# Side-chain replacements in a minibinder for a Perkinsela leucine-rich repeat protein

The target is a leucine-rich repeat protein from Perkinsela sp. CCAP 1560/4, possibly just one domain of it.

Target sequence: MSTVLVVACDDGIGRCGKSTLSQQSLMELFIFGIHQAGKISGSRECPEEVCNWEGVTCNADGEVEMFFWSCKWEYGTGTLGLAFLPCSMKNLRMTENALSGTIKPADLPGKMEAIYLYDNCLTGSLDLDGLPATMKDLRLSNNQFIDEVSLESLPERLQYLDIANNQLSANPTKGHLSVVGWTSTPVLGEAKNLFKPLVVFLSWRRPY

Its site spans strands and adjoining loops, mixing aromatic and charged side chains. The 76-residue binder meets it with helices 2 and 3.

Starting binder: MEFNEILKEFERQLQELIDGGKATRETIHELFEELYDMAIAEVLDSGDDNEEGLESFAEVAEQMKELKSKADQRLQ

This is the structural model for those sequences.
């Protein structure tokens, strides 16, 4: 019998609504689809306490704050459960793996500051309008993201955005956005000019 | 200008890892992230209207990514 868990009580409000699930349960769901999850948690059947997991850092109150798990390449396969990140999470780095999955930015924790997921096999569209207001650094290059991305409603605190080397298209925006580089690569066929974002850099006004 | 110094330092330290037999995918990754973050910090400090700095950053960023990729391939 497989265990299917319900996550947030209120998926669209408060970023990561505090569910009835503990941070232990959320992190177990987050890594559930990763083939090497047992190495992360110590055992798939009897996971260790989450603050002792490989790559996990907890704050002084014992809340999960960071998770770093990179450079497994062809051994780092599986699917990320990005909807299950604990609300205390600020920093996620799982780069240079072969992880699949999608990102729904509206499901990210409301304290999230940095996400590095570059060099993976992530797919789907990116709705950057849903990014948490706390986001500072988002690195998603070298994945398989598709469709048009909007750069019009990025969080004011966003300092760096890298979505290069995907299958995205985007229009330049106005305002305080600084775009580091764009390439124009015409798609074979007469109806499209497709701009591939290389790197998008945002200038952030200093607070007060 | 400081971007070219960061690129040169990345090249130098990368070659030291290779020559010393200490180049692994993980050590290359750690070196790359350290110096790439320095380049990001430098471009963030230069302000909104520094178009030359943004262009220099973009060029260096691409070269650093290419050097990293080549180094990773040598390990295979």
């Amino acid at each position: 019998m497989s265990t299917v868990l319900v996550v947030a009580c209120d998926d669209g409000i408060g970023r990561c609504g505090k569910s009835t699930l503990s941070q232990q349960s959320l992190m177990e769901l987050f890594i559930f689809g990763i083939h090497q999850a047992g190495k992360i948690s110590g055992s798939r059947e009897c996971p260790e306490e989450v603050c002792n997991w490989e790559g996990v850092t907890c704050n002084a109150d014992g809340e999960v704050e960071m998770f770093f798990w990179s450079c497994k390449w062809e051994y780092g396969t599986g699917t990320l459960g990005l909807a299950f990140l604990p609300c205390s999470m600020k920093n996620l780095r799982m780069t240079e793996n072969a992880l699949s999955g999608t990102i729904k930015p509206a499901d990210l924790p409301g304290k999230m500051e940095a996400i590095y997921l570059y060099d993976n096999c992530l797919t789907g569209s990116l709705d950057l309008d849903g990014l948490p207001a706390t986001m500072k650094d988002l690195r998603l290059s070298n994945n398989q993201f598709i469709d048009e991305v909007s750069l019009e409603s990025l969080p004011e605190r966003l300092q760096y955005l890298d979505i290069a080397n995907n299958q995205l298209s985007a229009n330049p925006t106005k305002g305080h956005l600084s775009v580091v580089g764009w390439t124009s690569t015409p798609v074979l066929g007469e109806a499209k000019n497709l701009f591939k974002p290389l790197v998008v850099f945002l200038s952030w006004r200093r607070p007060y | 200008m400081e971007f070219n110094e960061i690129l040169k330092e990345f090249e130098r330290q990368l070659q030291e890892l290779i020559d010393g037999g200490k180049a692994t995918r993980e050590t290359i990754h750690e070196l790359f992230e350290e110096l790439y973050d320095m380049a990001i910090a430098e471009v963030l400090d230069s302000g909104d209207d520094n178009e030359e700095g943004l262009e220099s950053f973009a060029e260096v960023a691409e070269q650093m990514k290419e050097l990293k990729s080549k180094a990773d391939q040598r390990l295979q």

Every structure and outcome here comes from computation, with no laboratory measurement behind it. Each step makes two replacements in the template, the best binder so far, and is judged against it.

## Step 1: R25->L and D37->R

In helix 2, R25 rests on target W73 and D37 forms a salt bridge with target R139. What does replacing both do?

Prediction: Affinity is lower, and no reliable pose emerges. An arginine at 37 probably repels target R139.

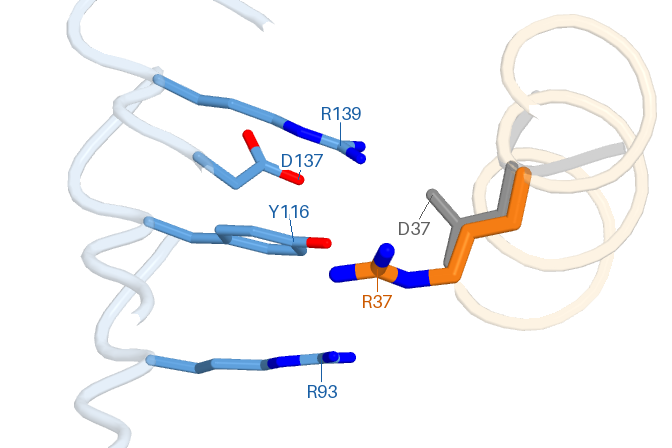
D37->R overlaid on the earlier pose near target R93 and R139, with the old side chain gray, the new orange and target residues blue. Here and below, any dashes link polar atoms that lie close in one sampled model; the description keeps to bonds found in a majority of the models.

## Step 2: D48->A and A58->M

Neither loop residue D48 nor A58 in helix 3 holds a steady target contact. Can they matter?

Prediction: Affinity is higher, and this becomes the template. The pose shifts: A48 packs on target W182 and hydrogen-bonds to it through backbone, while M58 reaches target V180. Added nonpolar contact may explain the gain.

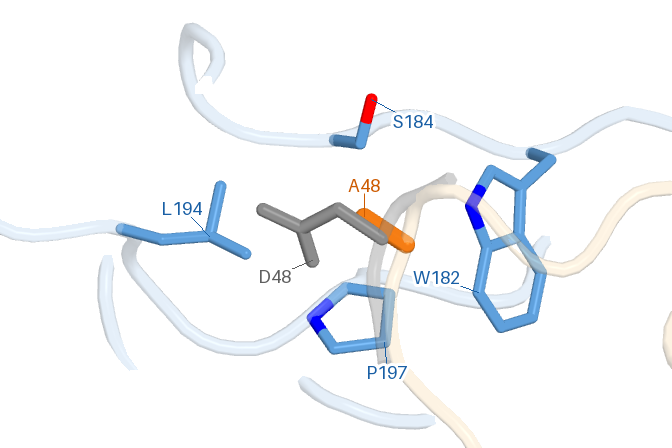
D48->A near target W182 and P197, with the old binder overlaid on the new pose.

## Step 3: L44->H and D72->Y

L44 in helix 2 touches target Q159 and P197, while D72 in helix 3 sits near the like-charged target E96. How does the variant fare?

Prediction: Affinity is much higher, and both replacements are kept. In a shifted pose, H44 hydrogen-bonds to the target Q159 backbone. Y72 packs on target W73 and E96 and hydrogen-bonds to the latter. Relieved repulsion and new bonds plausibly both contribute.

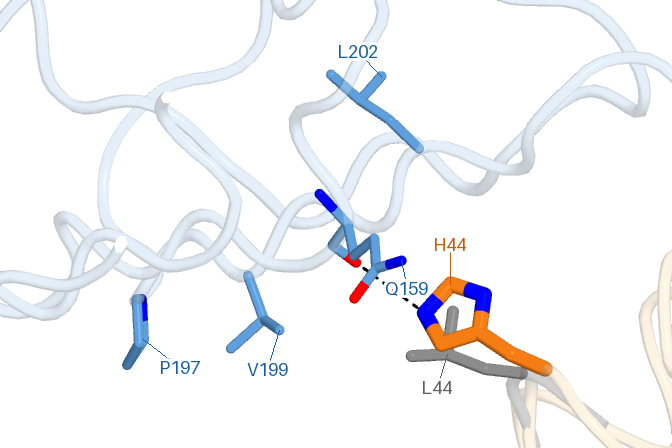
L44->H beside target Q159 and P197.

## Step 4: E33->K and D49->E

E33 in helix 2 pairs with target R93, packs on target Y116 and hydrogen-bonds to target Y118. Loop residue D49 has no steady partner. What follows?

Prediction: Affinity is far lower, with no dependable pose. Lysine would put a positive charge against target R93.

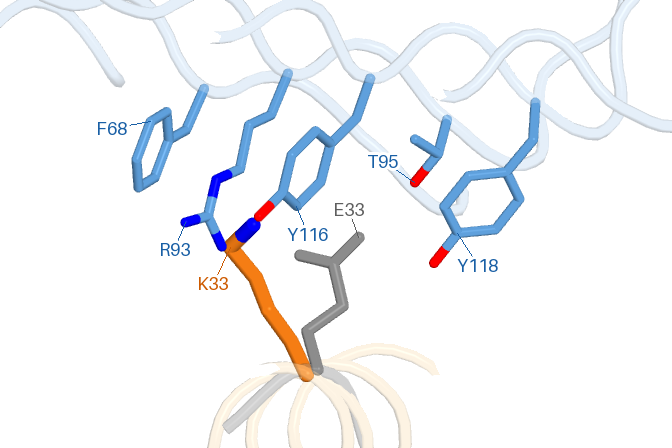
E33->K overlaid on the earlier pose near target R93, Y116 and Y118.

## Step 5: R25->Y and H29->R

R25 lies on target W73. H29, a turn along, touches target S70, C71 and Y118 and hydrogen-bonds to target T95 and E96. How do tyrosine and arginine compare?

Prediction: They give much lower affinity. Y25 packs on target C71 and W73, but R29 retains only target S70 and C71. Losing histidine's hydrogen bonds is a likely cost.

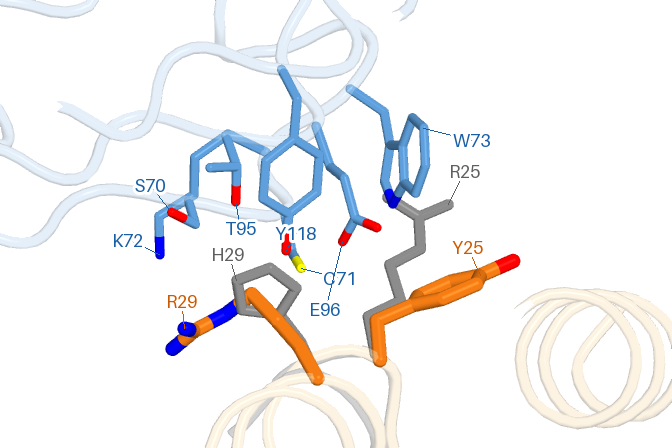
H29->R and R25->Y among target C71, W73, T95 and E96.

## Step 6: E33->D and K65->Q

E33 bridges to target R93, while K65 in helix 3 now only grazes target D162. What happens with a shorter acid and an amide?

Prediction: Affinity falls far lower, and the pose is uncertain. Aspartate may not reach glutamate's partners, though K65->Q could share the blame.

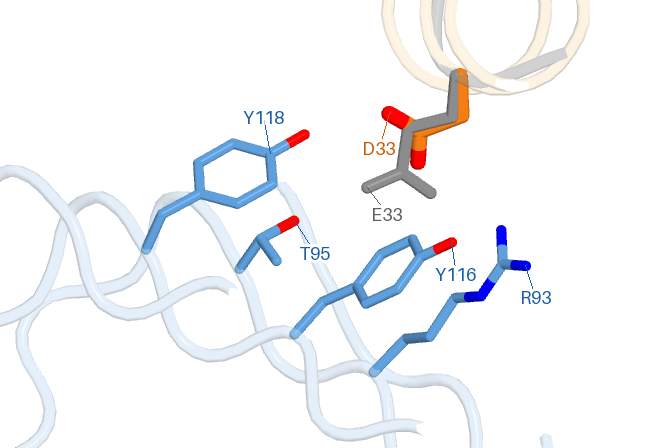
E33->D overlaid on the earlier pose near target R93 and Y118.

## Step 7: R25->W and I40->Y

R25 contacts target W73, and I40 in helix 2 contacts target Y160. What comes of placing rings opposite rings?

Prediction: Much lower affinity results, without a trustworthy pose. The bulkier side chains may not fit.

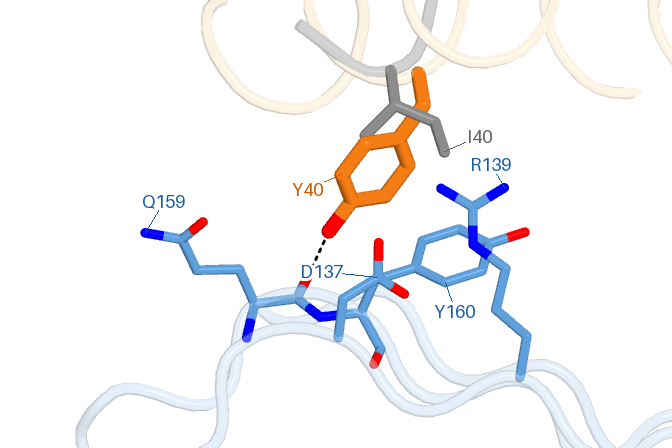
I40->Y near target R139 and Y160.

## Step 8: H29->W and D49->E

H29 hydrogen-bonds to target T95 and E96, and D49 lacks a steady contact. What is the effect of enlarging both?

Prediction: Affinity is sharply lower. W29 bonds to target T95 and Y118, and E49 touches target W182 and P197. However, binder D37 and H44 lose hydrogen bonds, suggesting that the added bulk disturbs the wider fit.

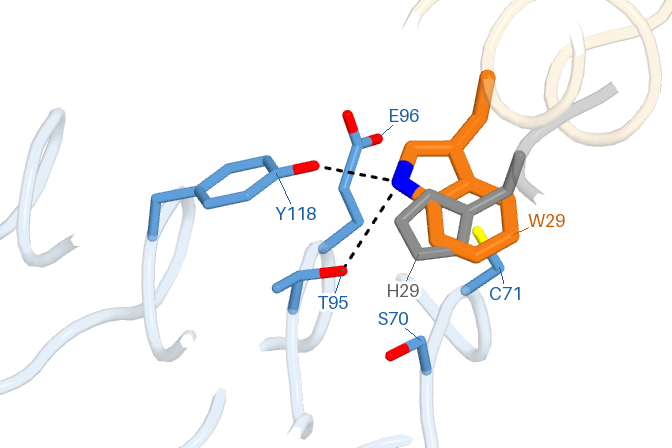
H29->W among target T95, E96 and Y118.

## Step 9: E33->L and D49->L

E33 engages target R93, Y116 and Y118, whereas D49 has no regular partner. How do two leucines fare?

Prediction: The variant has far lower affinity and no convincing pose. Leucine cannot supply E33's salt bridge or hydrogen bond, a probable cause.

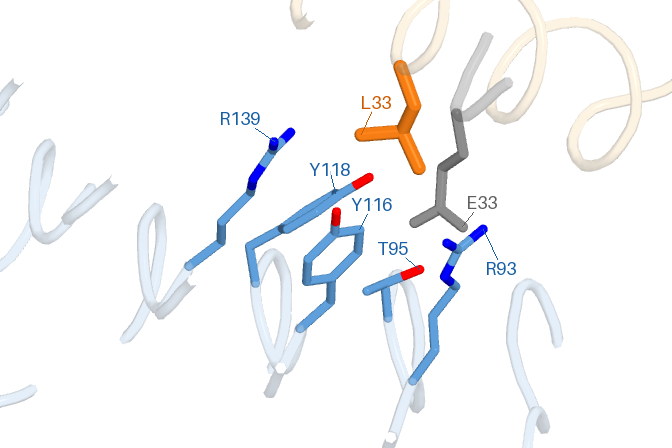
E33->L facing target R93, Y116 and Y118.

## Step 10: L54->Y and F57->E

Both helix 3 residues pack on target F201, and F57 also meets target Y160. What does greater polarity do here?

Prediction: Affinity is substantially lower, and no pose is secure. A charge probably suits this aromatic patch poorly, and tyrosine may crowd it.

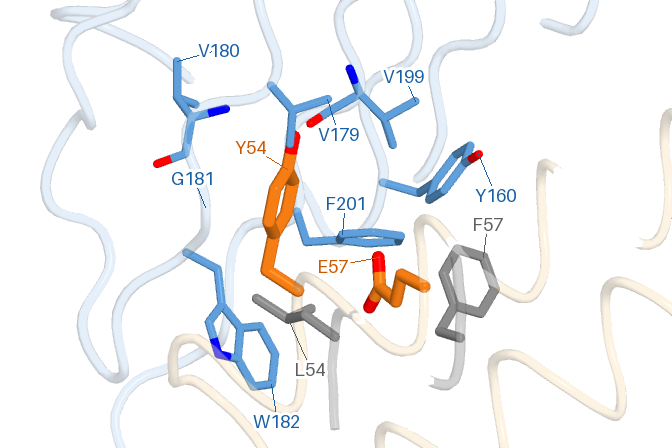
L54->Y and F57->E overlaid on the earlier pose near target Y160, V180 and F201.

## Step 11: H29->V and D37->E

H29 bonds to target T95 and E96. D37 pairs with target R93 and R139 and hydrogen-bonds to target Y116, but lies near the acidic target D137. Which way does affinity move?

Prediction: It is lower. V29 touches only target C71, and E37 keeps target R93 and Y116 but loses R139. Either loss could be responsible.

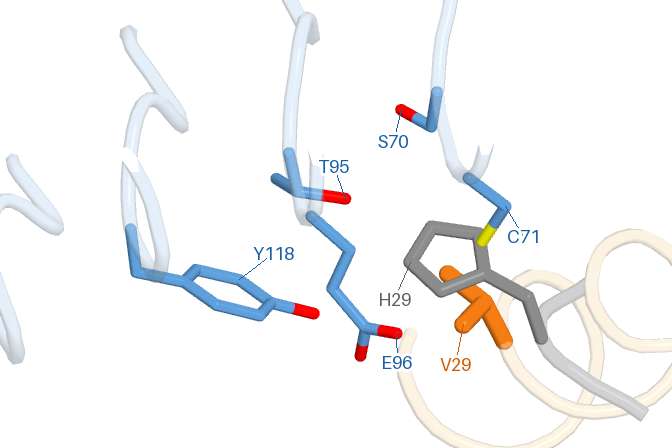
H29->V near target C71, T95 and E96.

## Step 12: E33->F and F57->N

E33 pairs with target R93, and F57 lies against target Y160 and F201. What if one gains a ring and the other loses it?

Prediction: Affinity ends up far lower, with the pose unresolved. Both the salt bridge and the aromatic packing are presumably missed.

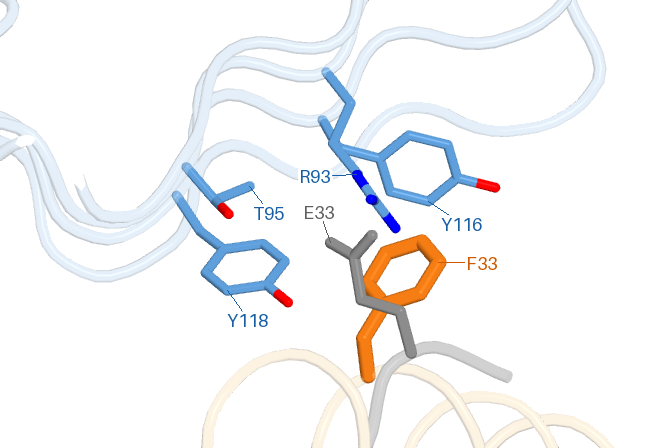
E33->F beside target R93 and Y116.

## Step 13: E30->D and D37->N

E30 in helix 2 has no steady contact. D37 bridges target R93 and R139, close to target D137. What is the result?

Prediction: Affinity is higher, making this the template. D30 still has no steady partner, while N37 hydrogen-bonds to target Y116 and R139. The neutral amide may help by avoiding repulsion from target D137, though its effect is not isolated.

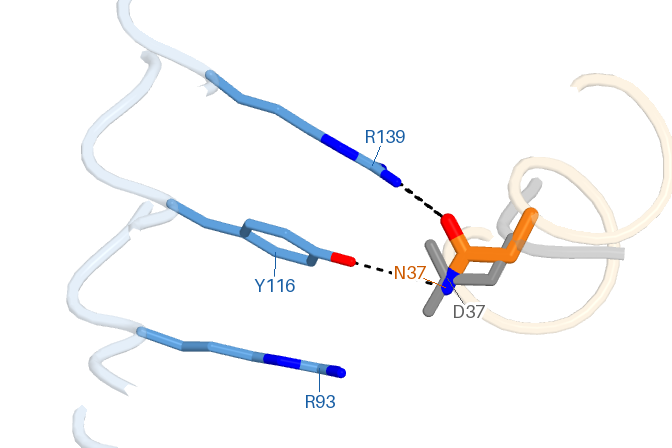
D37->N with target R93, Y116 and R139.

## Step 14: I40->D and Q76->A

I40 packs on target Y160 and F201, and the terminal Q76 brushes target W73. How do aspartate and alanine compare?

Prediction: Affinity is much lower, and no credible pose forms. Burying an acid against two rings is probably costly.

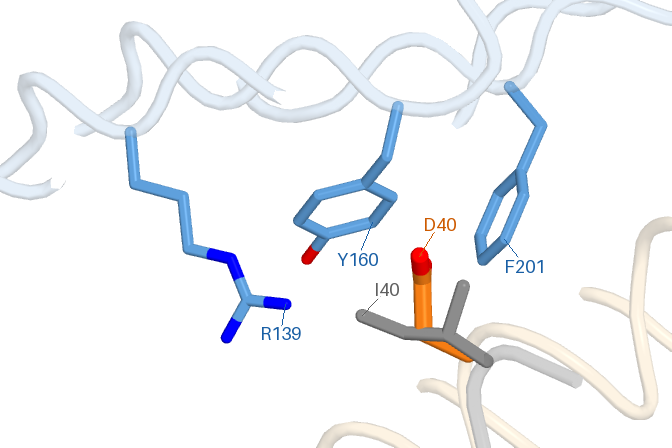
I40->D overlaid on the earlier pose near target Y160 and F201.

## Step 15: E33->F and R74->K

E33 still pairs with target R93, and R74 in helix 3 has no steady contact. What does this combination do?

Prediction: It leaves affinity far lower. The pose shifts, with F33 packing on target R93 and Y116, while binder Y36, N37 and F57 lose contacts. Packing apparently cannot replace glutamate's polar bonds.

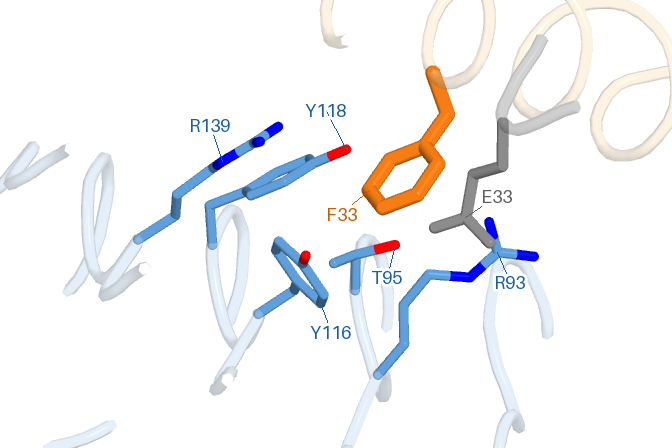
E33->F against target R93 and Y116.

## Step 16: E26->A and K68->S

E26 in helix 2 skims target K72, and K68 in helix 3 forms a salt bridge with target E96. What follows from trimming both?

Prediction: Far lower affinity follows, with no settled pose. The lost salt bridge is the likelier cause.

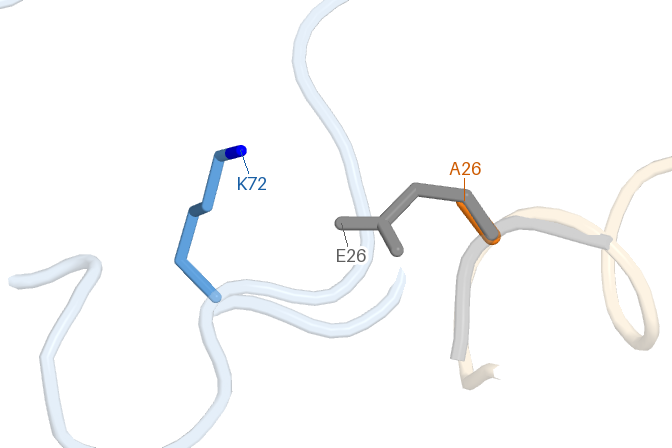
E26->A overlaid on the earlier pose near target K72.

## The resulting design

The best design comes from step 13 and carries D48->A, A58->M, L44->H, D72->Y, E30->D and D37->N. Its modelled interface is confident, and its predicted affinity is much higher than the starting binder's.

Final binder: MEFNEILKEFERQLQELIDGGKATRETIHDLFEELYNMAIAEVHDSGADNEEGLESFMEVAEQMKELKSKAYQRLQ

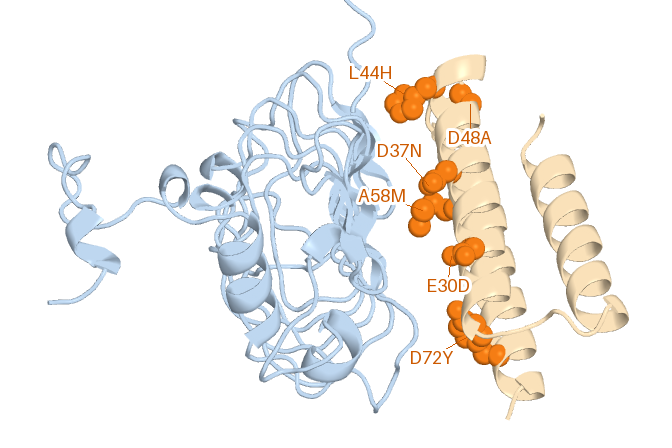
The final complex, with the target pale blue, the binder pale orange and side chains that differ from the start as orange spheres.

## What this target wants

Because replacements come in pairs, each position's role is an inference. In the polar center, the predictions favor glutamate at binder 33, facing target R93, Y116 and Y118; every variant lacking it has far lower predicted affinity. They also favor histidine at 29, near target T95, and neutral asparagine at 37, bonding to target Y116 and R139.

Around target Y160, V180 and F201, they favor nonpolar binder residues I40, L54, F57 and M58, edged by H44 bonding to the target Q159 backbone. Near target W73 and E96, they favor binder R25, K68 and Y72.

The predictions argue against positive charges facing the target's arginines, acids on its aromatic patch or beside its E96, and larger rings at binder positions 29 and 40.